Reading a minibinder interface edit by edit

The starting design is an 83-residue helical minibinder that lays its first two helices against a DUF5615 domain-containing protein from Actinomycetota.

Target sequence: MRFLIDEMFPPVACVRLGELGHDAVHVRDRGVEACPDQDVAAVAAREGRVLVTENVKDFAAERDLVVVCVLKSRLPAQGMGPHLADLLDGWASANSQPYVGLHWPKTSG

Starting binder sequence: SRLEELRDELRDSFKAFKSIMRYMRSLGDRDGIIKGVNNLSSFLRDILSDVRAQPDSDEVRRAMRLIRALMKGVPAVGKEMLQ

Predicted structure:
């Protein structure tokens, strides 16, 4: 699956997602780190990427995106990147054609 | 605190959920409404289970109260949108 990882998550998540067979980029790699949310959304829409963010409220008006909300309070602080990647891999396996809108992935199980 | 952050995150998630449900209603996307309700309800059930397993405290009780209220609110919003 194709992902765009927002700035609050570590870029190493993209490395682990690549190892799992996904196409993941970080907002840093697209020059939109610390940019307005509309710029981040435009990259996701233009590149056909699932946006992964904690701030789903800021993207609720984006009518053409698949947005996955991951709460940092639900991830281990140590190894957050790899844990996020595993969570997204599991979500992608269960959602091969995700509906346009907001998703809150379950932790394992 | 970590539980206060969680409560704020859940309130924000519910606001975003209501906004997208209204949008899906405007499109007539009934399948998207149903899937969104089921997804957020399942997520809230997971969180309730984890919070309930923590040692009893006023913060835990407040978090559980909010989560239970949201678990009722999410399907109620969906029902309203599907009318």
């Amino acid at each position: 699956m194709r992902f765009l990882i927002d700035e609050m998550f570590p870029p190493v998540a993209c490395v682990r997602l690549g190892e799992l067979g996904h196409d993941a980029v970080h907002v840093r790699d697209r020059g939109v780190e610390a940019c307005p949310d509309q710029d981040v959304a435009a990259v996701a829409a233009r590149e056909g990427r699932v946006l992964v963010t904690e701030n789903v409220k800021d993207f609720a008006a984006e009518r053409d995106l698949v947005v996955v909300c991951v709460l940092k309070s639900r991830l281990p602080a140590q190894g957050m990147g790899p844990h996020l990647a595993d969570l997204l891999d599991g979500w992608a396996s269960a959602n091969s054609q995700p509906y346009v809108g907001l998703h809150w992935p379950k932790t394992s199980g | 605190s970590r539980l206060e952050e969680l409560r704020d995150e859940l309130r924000d998630s519910f606001k975003a959920f209501k906004s997208i449900m209204r949008y899906m209603r405007s499109l007539g996307d009934r399948d998207g409404i149903i899937k969104g309700v089921n997804n957020l309800s399942s997520f809230l059930r997971d969180i309730l289970s984890d919070v309930r397993a923590q040692p009893d405290s006023d913060e835990v009780r407040r978090a559980m109260r909010l989560i239970r209220a949201l678990m009722k609110g999410v399907p109620a919003v969906g029902k309203e949108m599907l009318q």

The binder's Ser13, Phe17, Leu40 and Phe43 gather around the target's Trp104, while its Leu6, Ile47 and Asp50 meet the target's Arg74. The first helix stretches from target Ser73 to target Arg63. All structures and outcomes here are predictions, and none has been tested in the lab. Each mutant is built on the current lead, the best design so far, and compared with it. Edits always refer to binder residues.

Does changing Phe17 to Ile and Asp46 to His strengthen the binder's hold? Result: No, predicted binding gets far weaker. Phe17 rests on target Trp104 and Asp46 on target Lys106 in the starting design. The mutant cannot be placed reliably, so contacts cannot tell us which edit hurts.

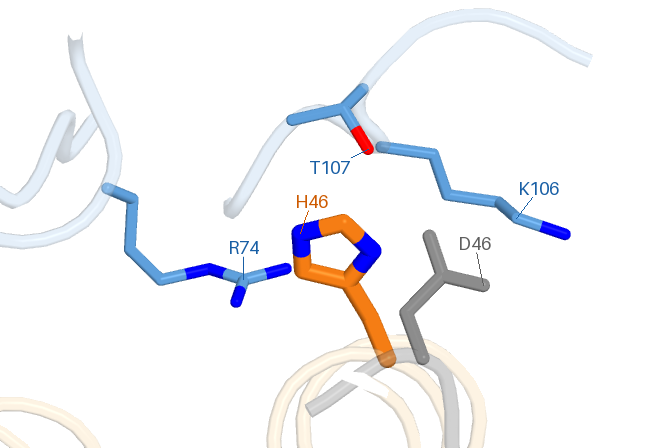
Asp46 to His, overlaid on the starting pose, with the old side chain gray, the new one orange, and target Arg74, Lys106 and Thr107 blue. The close-ups each come from a single predicted structure, whose polar contacts are dashed; the text follows the consensus of the predictions, so the two can differ.

Any binding penalty from Asn39 to Asp with Asp50 to Leu? Result: Yes, a large predicted penalty. Asn39 normally hydrogen-bonds to the backbone of target Trp104, and Asp50 forms a salt bridge with target Arg74. Leucine cannot keep that bridge, but with no dependable pose, the cause stays open.

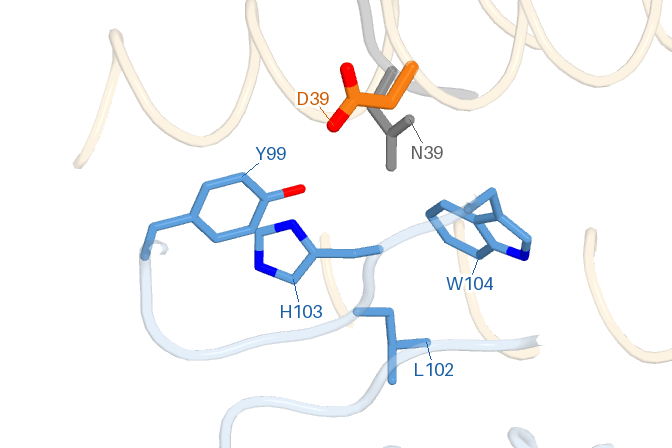
Asn39 to Asp, with target Tyr99, Leu102, His103 and Trp104.

True or false: Ser19 to Ile with Ile47 to Val changes binding very little. Result: False; predicted binding improves greatly. Ser19 only grazes target Ala60, whereas Ile19 settles against it, a plausible hydrophobic match. Position 47 touches target Arg74 either way. Elsewhere, binder Glu9 gains hydrogen bonds to the target backbone, and binder Asp46 gains a salt bridge to Arg74. Both edits enter the current lead.

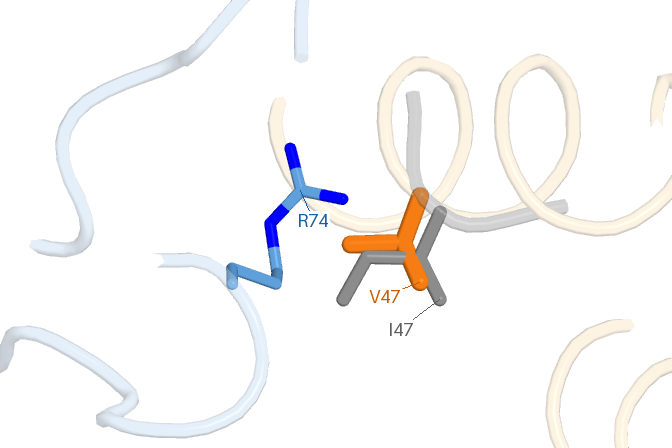
Ile47 to Val, with target Arg74.

Does Glu9 to Leu improve recognition of the target? Result: No, modelled recognition worsens. Glu9 sits near a like charge, target Glu54, but hydrogen-bonds to the backbone of target Lys72 and Ser73 and to the Ser73 side chain. Leucine touches target Glu54 and Leu71 and makes none of these bonds, which appear to be worth more than relief from the repulsion.

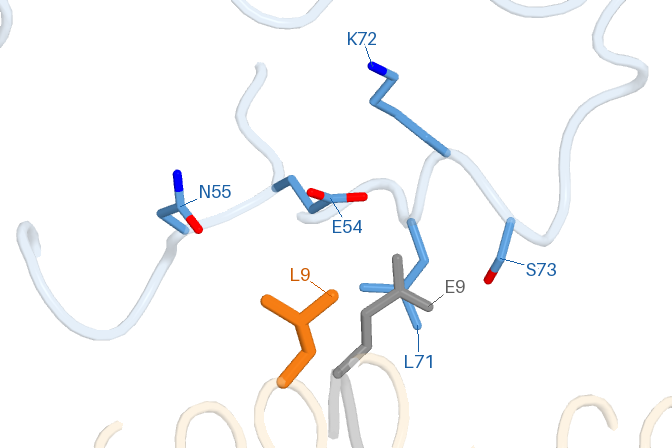
Glu9 to Leu, with target Glu54, Leu71, Lys72 and Ser73.

Does Phe43 to Gln bring stronger binding than the current lead's? Result: No, computed binding weakens sharply. The phenyl ring spans target Leu71, Arg74, Trp104 and Pro105. Glutamine keeps the Trp104 contact and hydrogen-bonds to the Pro105 backbone, apparently poor compensation for losing broad nonpolar packing.

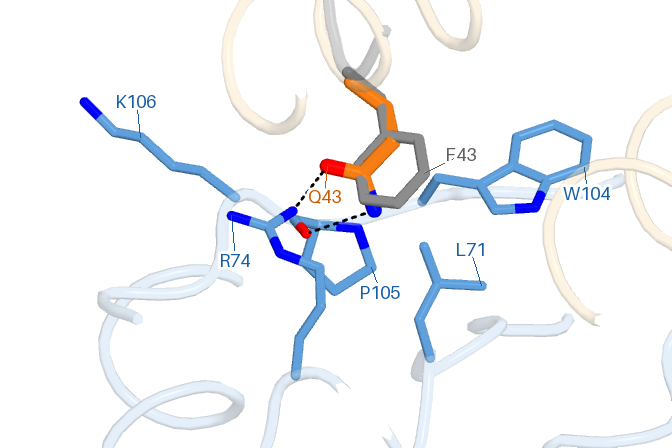
Phe43 to Gln, with target Leu71, Arg74, Trp104 and Pro105.

Does Tyr23 to Val strengthen the binder's grip? Result: Yes, it strengthens predicted binding. Tyrosine leans on target Arg63, while valine contacts both Arg63 and target Ala61, which binder Ile19 now reaches too. The smaller side chain may let the helix fit this loop more closely. Val23 joins the current lead.

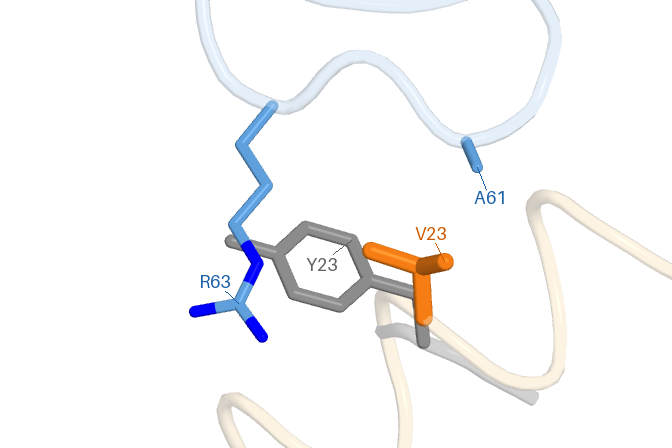
Tyr23 to Val, with target Ala61 and Arg63.

Any binding penalty from Glu5 to Pro with Glu9 to Asp? Result: Yes, a penalty is predicted. Position 5 only brushes target Ser73 before and after. The shorter Asp9 keeps the bond to that serine's side chain but loses those to the target backbone. Proline may also disturb the helix, so either edit could contribute.

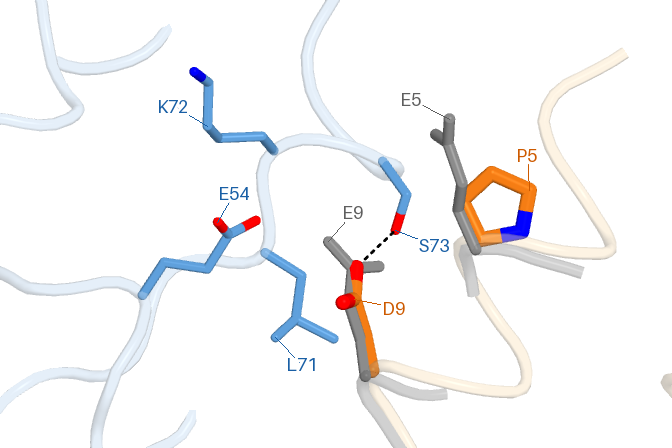
Glu5 to Pro and Glu9 to Asp, with target Glu54, Leu71, Lys72 and Ser73.

True or false: Glu9 to Tyr with Ser13 to Ile changes binding very little. Result: False; modelled binding deteriorates badly. Tyr9 trades the bonds to target Lys72 and Ser73 for one to the backbone of target Glu54. Ile13 still touches target Trp104 but cannot hydrogen-bond to it. Both losses may matter.

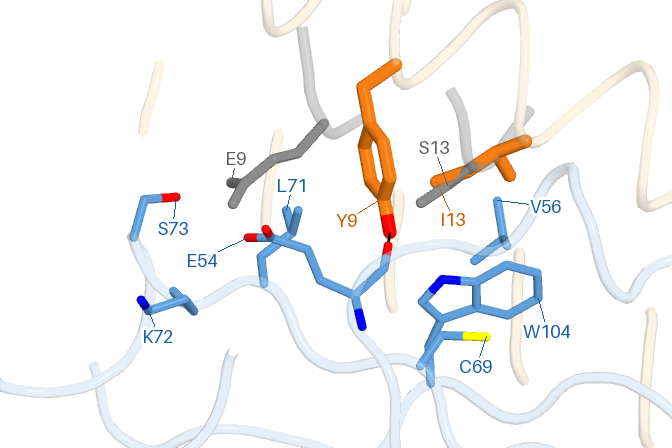
Glu9 to Tyr and Ser13 to Ile, with target Glu54, Leu71, Ser73 and Trp104.

Does Leu6 to Asp confer better recognition? Result: No, predicted recognition is far worse. Leucine lies against target Arg74, and aspartate, rather than pairing with that charge, hydrogen-bonds to target Ser73. Binder Arg2 and Glu9 also lose bonds to the target backbone, suggesting that leucine helps seat this end of the helix.

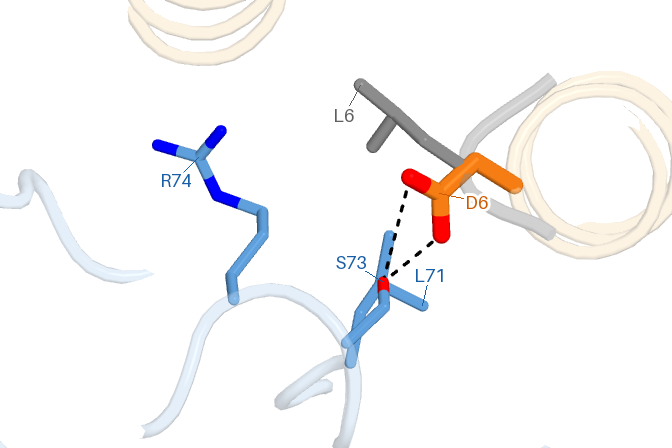
Leu6 to Asp, with target Leu71, Ser73 and Arg74.

Does Asp46 to Asn bring stronger binding? Result: No; computed binding about matches the current lead's. The salt bridge to target Arg74 becomes a hydrogen bond, while contacts with target Lys106 and the Thr107 backbone persist. The charge itself seems dispensable here. Asp46 stays.

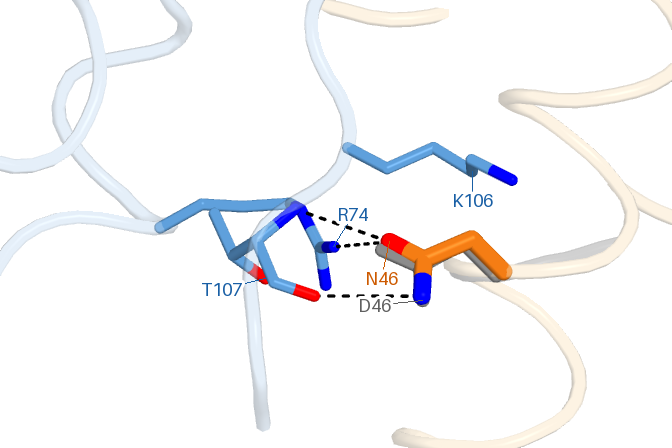
Asp46 to Asn, with target Arg74, Lys106 and Thr107.

Does Ala16 to Ile with Met24 to Arg strengthen the hold? Result: No, predicted binding gets weaker. Ile16 touches target Val56 and Lys57, as alanine does. Met24 skims target Val100 and Gly101, whereas Arg24 bonds to the backbone of target Arg63. Binder Ile19 and Val23 both lose target Ala61, so either edit may be nudging the helix aside.

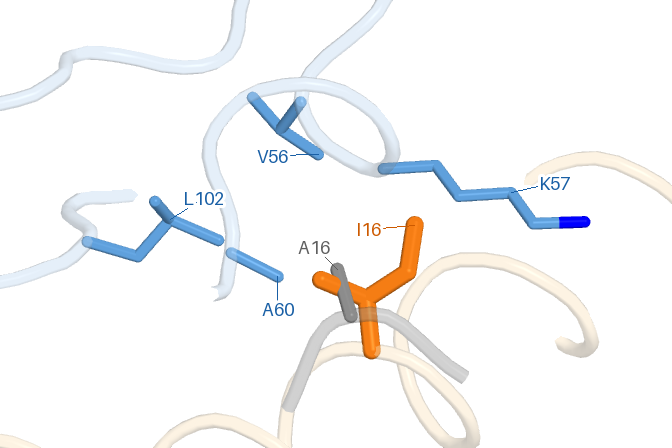
Ala16 to Ile, with target Val56, Lys57, Ala60 and Leu102.

Any binding penalty from Ile20 to Asn? Result: None; it's a predicted bonus. Asparagine preserves isoleucine's contact with target Leu102 and adds a hydrogen bond to the backbone of target Ala60. Its amide probably satisfies a polar group that a hydrocarbon cannot. Asn20 is carried into the current lead.

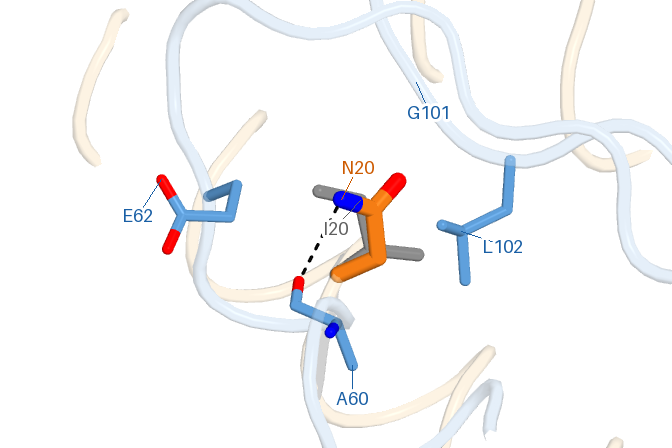
Ile20 to Asn, with target Ala60, Glu62, Gly101 and Leu102.

True or false: Val47 to Ile changes binding very little. Result: True, as modelled. Both side chains rest against target Arg74. Since restoring the original residue makes little difference, the earlier paired gain probably comes mostly from Ile19. Val47 is retained.

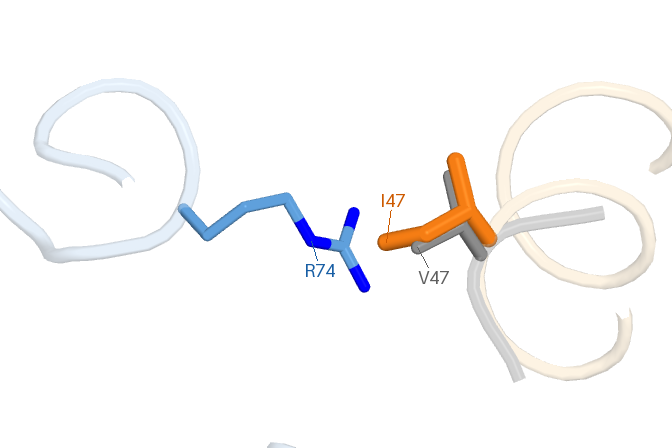
Val47 to Ile, with target Arg74.

Does Phe17 to Leu improve recognition? Result: No; predicted recognition is essentially unaffected. Leucine takes over the contact with target Trp104, suggesting that this position needs no aromatic ring. The current lead keeps Phe17.

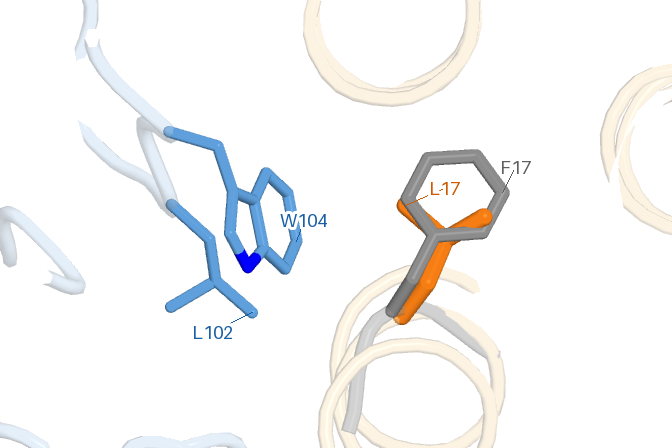
Phe17 to Leu, with target Leu102 and Trp104.

Does Asn20 to Val bring stronger binding? Result: No, binding is expected to weaken greatly. Valine touches target Ala60 and Leu102 but gives up the backbone hydrogen bond. Isoleucine also trails asparagine here, which supports the idea that this bond matters.

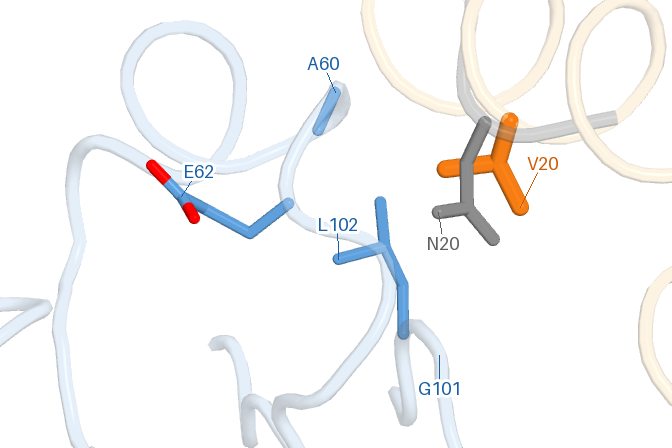
Asn20 to Val, with target Ala60, Glu62, Gly101 and Leu102.

Does Gly36 to Phe with Val47 to Asp tighten the grip? Result: No, computed binding gets weaker. Gly36 hardly reaches target Tyr99, while Phe36 covers target Tyr99, Leu102 and Trp104. Asp47 swaps packing against target Arg74 for a salt bridge. Binder Arg2, however, lets go of target Ser73 and Leu75, which may outweigh the new contacts.

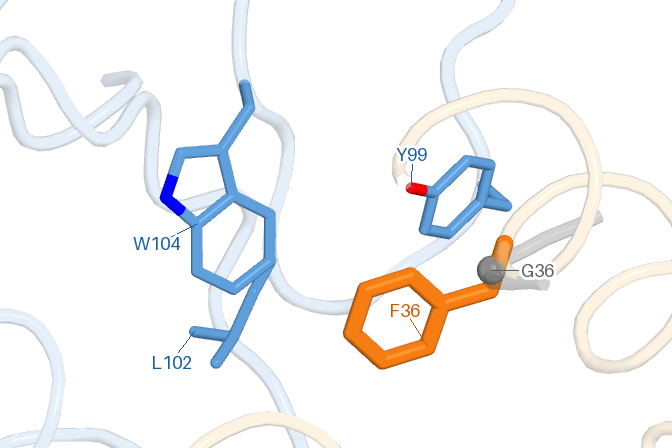
Gly36 to Phe, with target Tyr99, Leu102 and Trp104.

Any binding penalty from Asp58 to Glu? Result: None predicted, and no bonus either. This position lies on the third helix, where neither side chain makes lasting contact with the target. Asp58 remains.

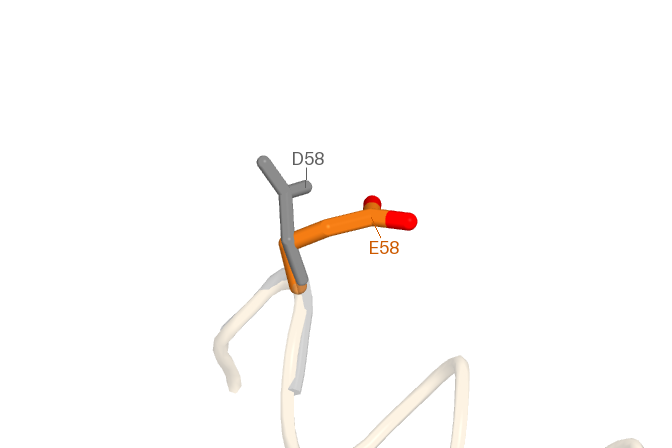
Asp58 to Glu, with no target residue near enough to draw.

True or false: Gly36 to Ile changes binding very little. Result: True, in the prediction. Unlike glycine, isoleucine fits against target Tyr99, Leu102 and Trp104, and the contacts do not explain why this earns nothing. Tolerance of bulk here casts suspicion on Asp47 in the earlier pair, though phenylalanine could behave differently. Gly36 stays.

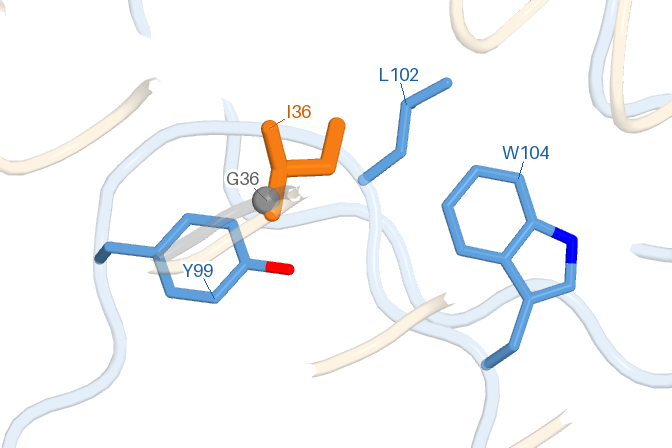
Gly36 to Ile, with target Tyr99, Leu102 and Trp104.

Does Glu9 to Leu with Phe43 to Val improve recognition? Result: No, predicted recognition worsens greatly. Leu9 again forfeits the hydrogen bonds to target Lys72 and Ser73. Val43 keeps target Trp104 but falls short of Leu71 and Pro105. Leu9 is harmful alone, and losing the ring probably adds to the cost.

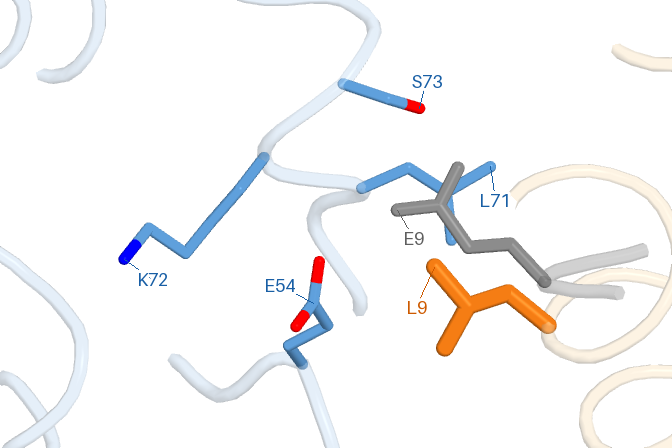
Glu9 to Leu, with target Glu54, Leu71, Lys72 and Ser73.

The best design overall carries Ser19 to Ile, Ile20 to Asn, Tyr23 to Val and Ile47 to Val. It is predicted to bind far better than the start, and its interface is modelled with confidence.

Final binder sequence: SRLEELRDELRDSFKAFKINMRVMRSLGDRDGIIKGVNNLSSFLRDVLSDVRAQPDSDEVRRAMRLIRALMKGVPAVGKEMLQ

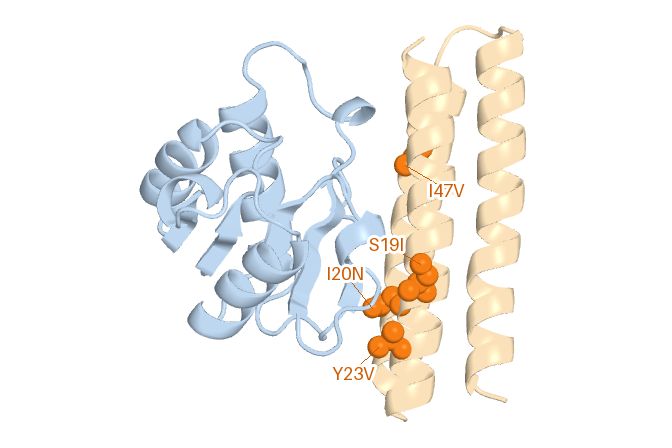
The final complex, with the target pale blue, the binder pale orange and the side chains that differ from the start as orange spheres.

So what does this target want? Along its loop from Ala60 to Arg63, the predictions favor aliphatic side chains, binder Ile19 and Val23, flanking an Asn20 that hydrogen-bonds to the target backbone. From target Leu71 to Arg74, they favor a nonpolar Leu6 and a Glu9 long enough to reach the backbone, even with a like charge nearby. Against target Leu71, Trp104 and Pro105, they favor the broad ring of binder Phe43.

The models leave room on the binder for Leu17, Ile36, Asn46, Ile47 or Glu58, each without a clear gain. They argue against nonpolar replacements for Glu9 or Asn20, aspartate at position 6, and smaller or polar substitutes for Phe43. Extra contacts alone do not reliably improve predicted binding, particularly when established hydrogen bonds to the target backbone are lost along the way.